User: An aspartate on a helix of this bacterial RidA family protein sits beside a patch of nonpolar side chains. How does a nanobody engage that site?

Target: MTTRHMPDLGTLDYIPAAAMADLGFSSVVISDGLVFVSGVAPIQGPEFAIVGAGDLGSQCEYVLKVLAGSLESVGSSAREILDITVYLTGTTEIGSKYTEIAPQLAAFVGEDRPTATAVGVTSLFLPEQQIEIRAVAKVSQ

Starting nanobody: EVQLVESGGGVVQPGGSLRLSCVASRIAFGYKSMAWYRQTPGNQRDWLATILGKGSTFYADSVKGRFTVSRDNAKNTVYLQMNSLRPEDTALYYCRDFLDDYWGQGTLVTVSS

The two are predicted to dock like this:
């Protein structure tokens, strides 16, 4: 059975559900106990305001809060993440950018470390966006 | 690549109405997400309204119920219908392609008795 969710994340004020629908995606899809989370971007509200412009750490912090909230809204958590993909803008020094935010990721996933990929891209959804994180998790038992 | 040109600004009395237009050049406008902003001297640009590619609209609380954003894809045009105008709506009005970060030059709206 497959379900689709666009949770209300309260004061995080993420992308509105109606906007995601218009853009053609769901925030979360659950199928057969697996939780697929769309790439989370540092974007607030119906104005699509960038969070943490010019500050990779601040963008990462917000993205992880949204990811946590999205997982929790459907009965999952960071501990249930199986796989993470980290998209970083840039053509060089992607290892250094990853290392910059690695402490935030480590604190977020704890001891249940998922499989991971980090990759450089020329651009993301917003012009000032430096990071996007996609995750696959399982539903909590 | 995309050029945006606002028009329709002018002087109007309080309580009046005005319709702004934003015309895009070059590429079909109908899938682009567009927004309207305004700016008074010495202040940041304030977001007013967003219209997404499939027609979903969103409004800032300060203009909700008074302003309506719409689009005519055949004319590559986005509109801002402004009703019940107040002196505090006096500003330079911009349209924006916020995903690709293109701005128009602005059109001036003055609301005064």

Model: The structures are modeled, so every binding effect here is a prediction rather than a measurement. Numbering is sequential along each chain, not an antibody scheme.

That aspartate, D22, shares a helical stretch with A18, A19 and L23. Target loops supply P16, P46 to F48, and F125 to P127. The binder's CDR2 hydrogen-bonds to D22 and the P46 backbone, its framework W47 rests on P46 and E47, and CDR3 reaches F48, F125 and P127.

User: What does swapping G53P/S56T/F98V in the binder do?

Model: It is expected to help, and becomes the template, the best design so far. P53 trades a backbone hydrogen bond to target D22 for contact with L23, and may stiffen CDR2. T56 keeps serine's bonds to D22 while reaching A18. The smaller V98 still meets target F48, now joined by binder L99.

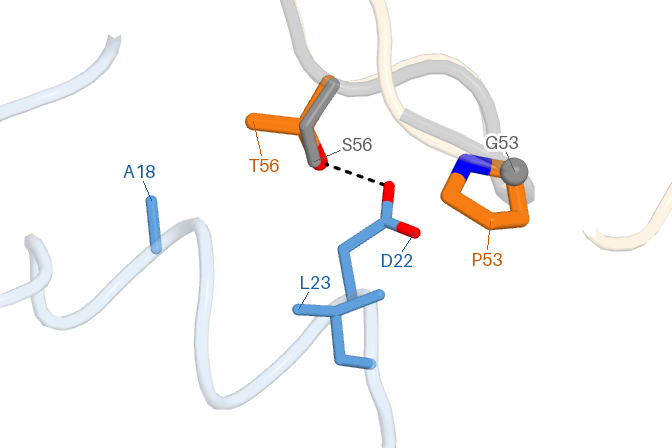
S56T and G53P near target A18, D22 and L23, with old side chains gray, new ones orange and target residues blue. Only one of the repeated predictions is pictured each time, with dashes for its possible hydrogen bonds; the text follows the consensus of the predictions, so the two can differ.

User: And S33A/L52K/F58Y?

Model: This candidate is predicted to diminish binding sharply. No reliable pose emerges, so the cause is uncertain, though lysine brings charge where leucine covered target A19 and D22.

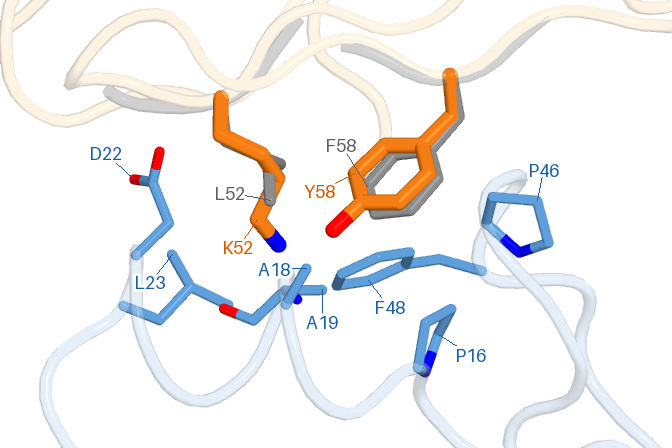
F58Y and L52K, overlaid on the earlier pose, near target A19, D22 and P46.

User: What about L52F/G55N/D101T?

Model: These swaps are predicted to stabilize the complex, making a new template. F52 extends leucine's reach to target L23, P46 and F48, plausibly filling the nonpolar space between helix and loop. N55 retains the backbone bond to D22, and T101 settles against P127, although binder F58 leaves A18.

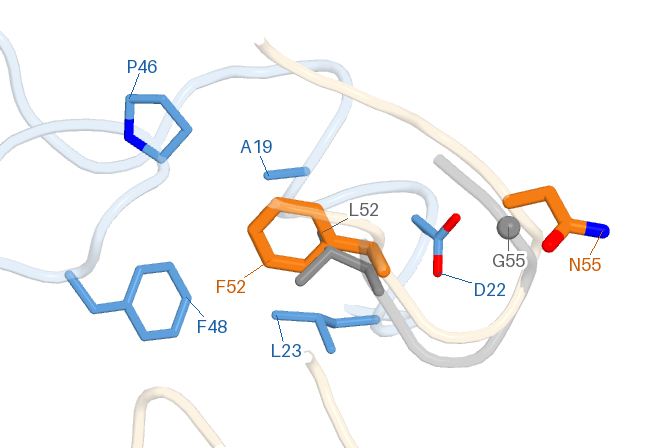
L52F and G55N near target D22, L23, P46 and F48.

User: How does S33G/F52S/P53H fare?

Model: It is computed to be highly unfavorable. S52 and H53 both hydrogen-bond to target D22, but the ring's nonpolar contacts vanish, as do the backbone bonds from binder K54 and N55. The new bonds apparently cannot compensate.

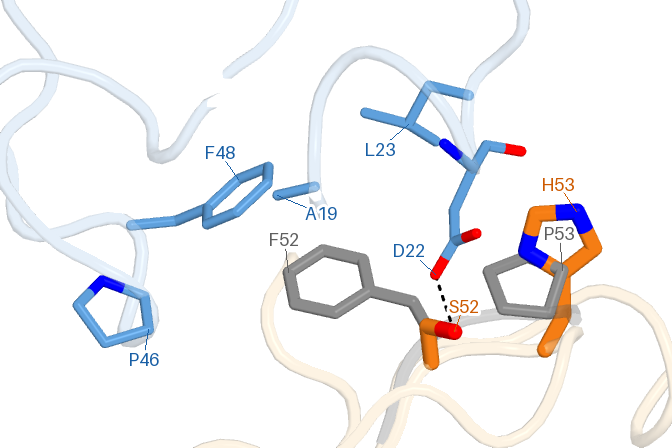
F52S and P53H near target D22, L23 and F48.

User: And F52Y/T56I/L99A?

Model: The trio is expected to hurt badly. Y52 keeps the ring's contacts and bonds to the target's P46 backbone. However, I56 lacks the hydroxyl that bonded to D22, and A99 falls short of F48; either loss could matter.

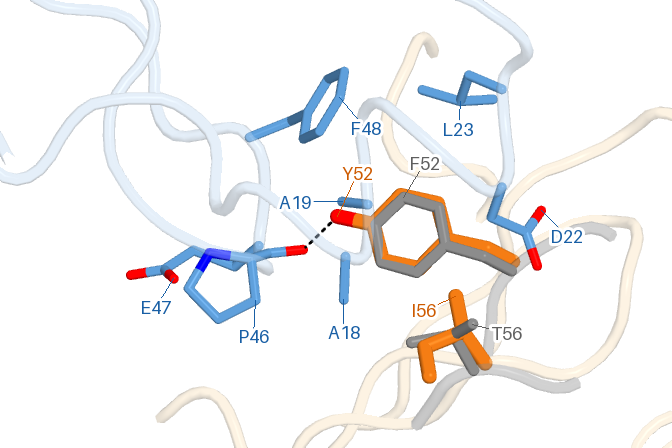
F52Y and T56I near target A18, D22 and P46.

User: What happens with S33V/K54R/F58T?

Model: Binding is predicted to diminish. R54 adds bonds to the target backbone at A21 and D22, while V33 only grazes L23. T58 gives up P16 and A19, and binder L99 loses F48, so thinner packing may be responsible.

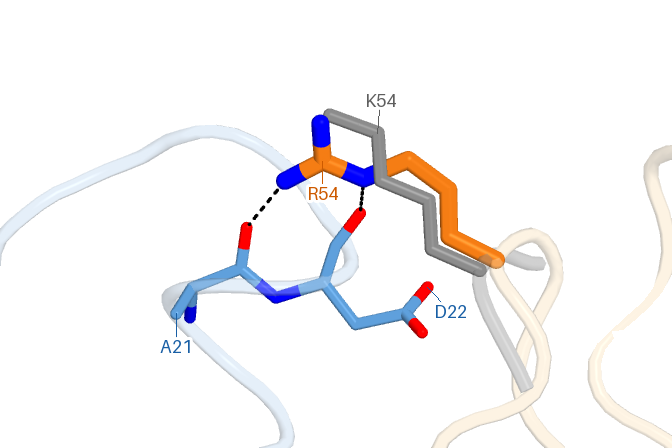
K54R beside target A21 and D22.

User: And N55Y/F58Q/V98I?

Model: This is computed to be unfavorable. Y55 and I98 preserve their predecessors' contacts, but binder L99 again loses target F48. Q58 keeps only P46, suggesting that a polar chain poorly replaces a ring against proline and alanine.

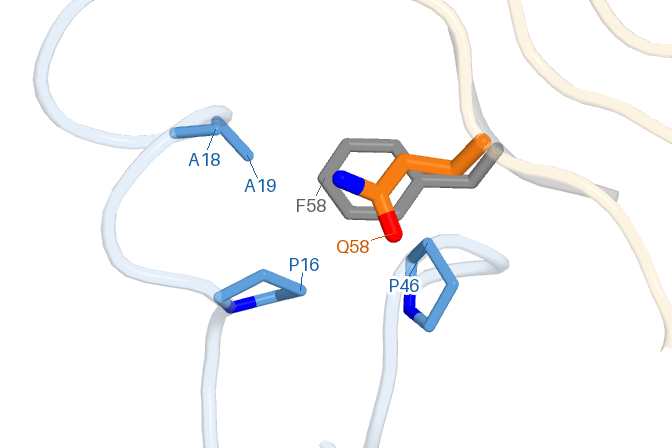
F58Q near target P16, A19 and P46.

User: What does S33I/L99Q do?

Model: The pair is predicted to boost binding and is carried into the template. In CDR1, serine only brushed target L23; isoleucine nestles against L23, F48 and F125, a natural hydrophobic match. Q99 relinquishes F48 but hydrogen-bonds to the F125 backbone. Meanwhile, binder F58 regains A18 and F52 leaves P46.

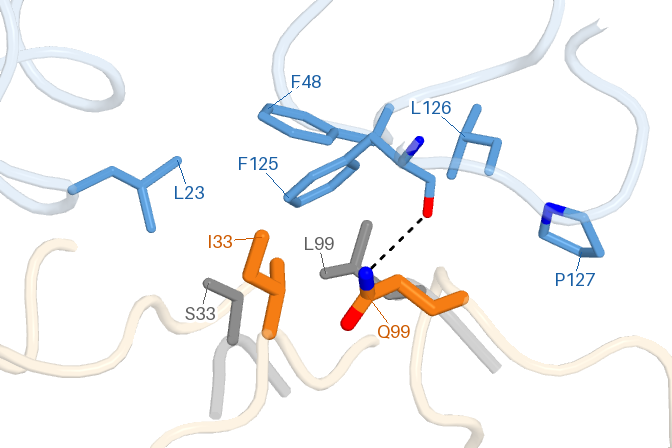
L99Q and S33I near target L23, F48 and F125.

User: How about T50Y/F52W?

Model: These are predicted to destabilize the complex severely. Y50 exchanges threonine's bond to the target's P46 backbone for one to E47, and W52 reaches nothing new. Binder I33 loses L23 and F48, and N55 its D22 bond, which suggests crowding.

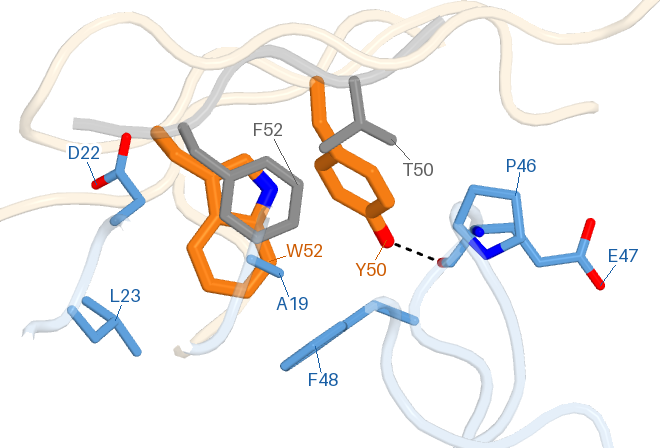
F52W and T50Y near target L23, P46, E47 and F48.

User: And I33A/F52R/T56Y?

Model: They are expected to hurt greatly, and the pose is too uncertain to read. Plausibly, alanine leaves a gap beside target F125, arginine suits the nonpolar patch poorly, and tyrosine cannot reproduce threonine's bond to D22.

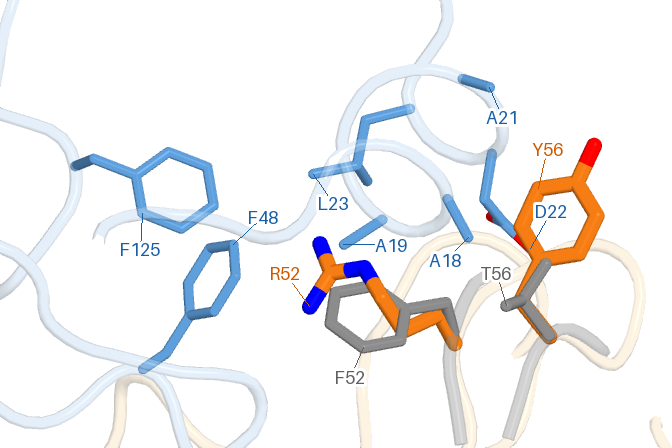
F52R and T56Y, overlaid on the earlier pose, near target D22, L23 and F48.

User: What about I33F/F52M/T56S?

Model: The combination is computed to be unfavorable. F33 and M52 touch the same target residues as before, and S56 keeps the D22 bonds. Only the A18 contact at 56 disappears, so the contacts explain little.

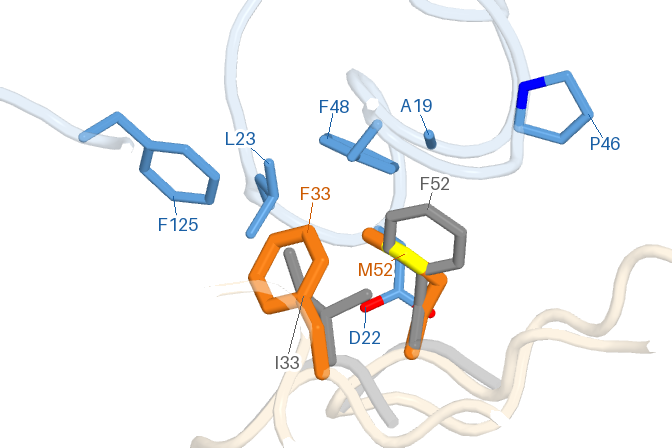
F52M and I33F near target L23, F48 and F125.

User: And P53H/N55Y/F58Y?

Model: A steep drop in binding is predicted. H53 loses target L23, and both it and Y55 merely skim D22. Y58 bonds to the A19 backbone but stops packing against A18 and A19. CDR2 seems to sit less snugly on the helix.

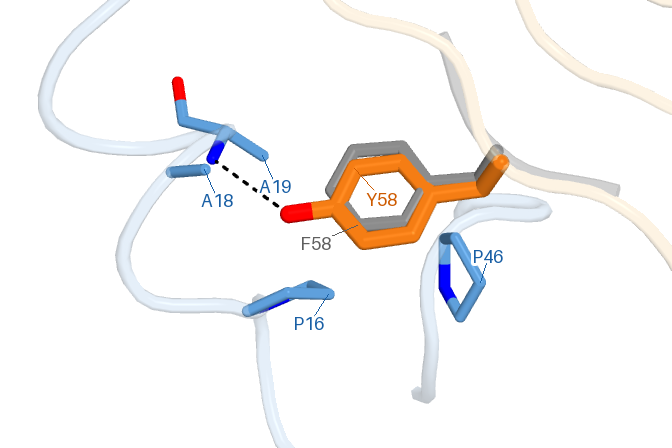
F58Y near target P16, A18, A19 and P46.

User: What does P53R/K54N do?

Model: It is predicted to destabilize the complex strongly. N54 adds a side-chain bond to target D22, yet R53 abandons L23, and binder N55 and T56 lose their backbone bonds to D22. The loop's shape may be disturbed.

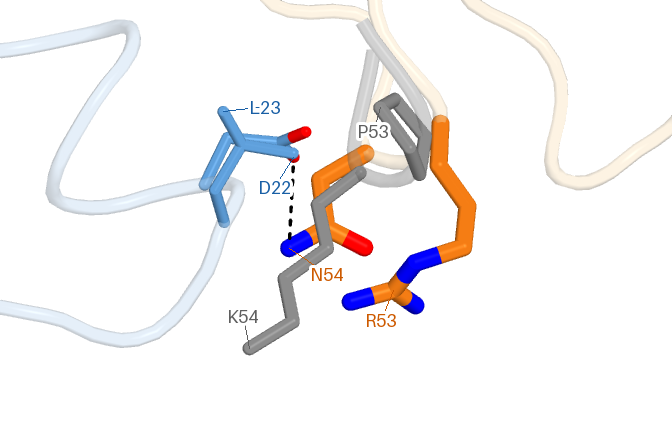
K54N and P53R beside target D22 and L23.

User: And F52L/P53G/N55G?

Model: This return to starting residues is expected to be roughly neutral, and the template stays. L52 matches phenylalanine's contacts, while the glycines only brush target D22. In this context, the ring, proline and asparagine all appear dispensable.

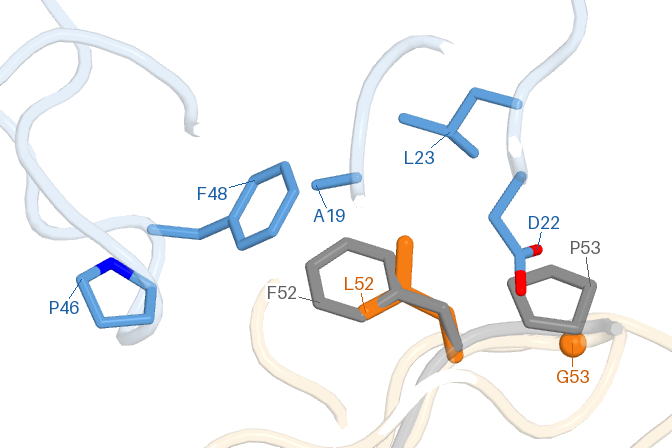
F52L and P53G near target D22, L23 and F48.

User: How does I33L/N55I compare?

Model: It is expected to hurt. I55 keeps the backbone bond to target D22, but L33 misses L23, and binder V98 loses F48. Side-chain shape at 33 may matter alongside hydrophobicity.

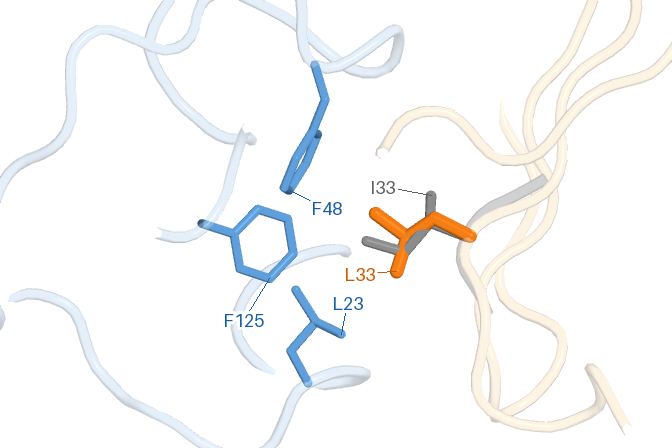
I33L near target L23, F48 and F125.

User: And F52N/F58P/D100W?

Model: This candidate is computed to be very unfavorable. N52 retains only target D22, and P58 only P46, while W100, like aspartate, hardly reaches P127. Stripping away so much nonpolar contact is the likely cause.

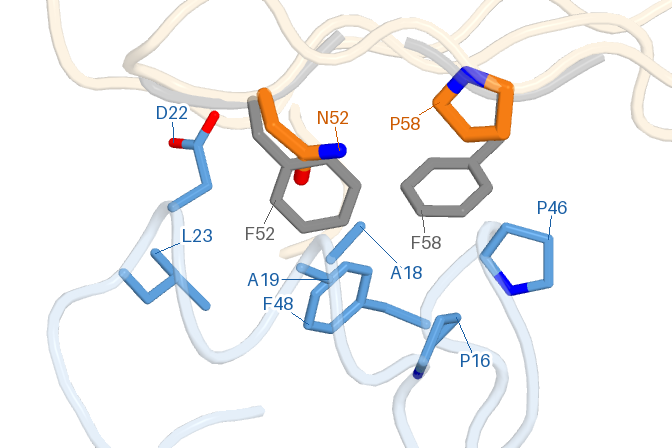
F52N and F58P near target A19, D22, L23 and P46.

User: What about I33T/F52V/Q99H?

Model: Binding is predicted to diminish greatly. T33 loses isoleucine's close packing, V52 keeps only target F48, and H99 moves from F125 to A49 and I50. The binder appears to shift, perhaps because the smaller side chains no longer anchor it.

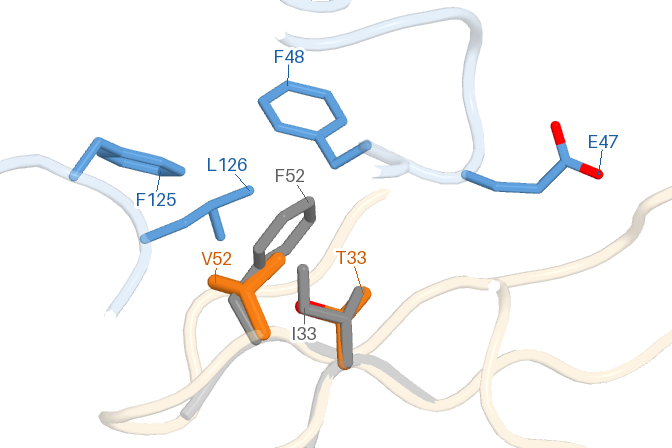
F52V and I33T near target E47, F48, F125 and L126, with the old binder overlaid on the new pose.

User: Which design comes out best, and what does this target want?

Model: The best carries S33I/L52F/G53P/G55N/S56T/F98V/L99Q/D101T. It is predicted to bind far better than the start, with a confidently modeled interface.

Final nanobody: EVQLVESGGGVVQPGGSLRLSCVASRIAFGYKIMAWYRQTPGNQRDWLATIFPKNTTFYADSVKGRFTVSRDNAKNTVYLQMNSLRPEDTALYYCRDVQDTYWGQGTLVTVSS

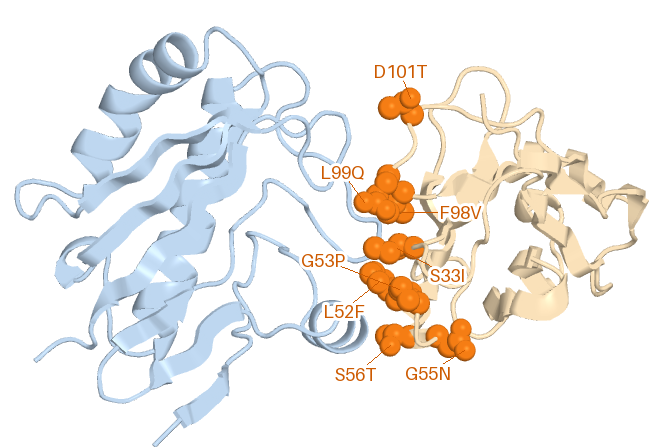
The final complex, with the target pale blue, the binder pale orange and changed side chains as orange spheres.

Swaps always come in groups, so individual roles are inferred. The predictions favor a nonpolar core: isoleucine at binder 33 against target L23, F48 and F125; phenylalanine or leucine at 52 against A19, L23 and F48; and phenylalanine at 58 over P16, A18, A19 and P46.

Around that core, they favor CDR2 backbone bonds to target D22, with threonine at 56 adding its hydroxyl, and proline or glycine at 53. Binder W47 and T50 hold the P46 loop, while V98, Q99 and T101 meet F48, F125 and P127.

They disfavor small, polar or charged residues at 52, bulky ones at 53, enlarging 50 and 52 together, and replacing F58. Extra hydrogen bonds that come at the expense of nonpolar packing are generally not predicted to pay.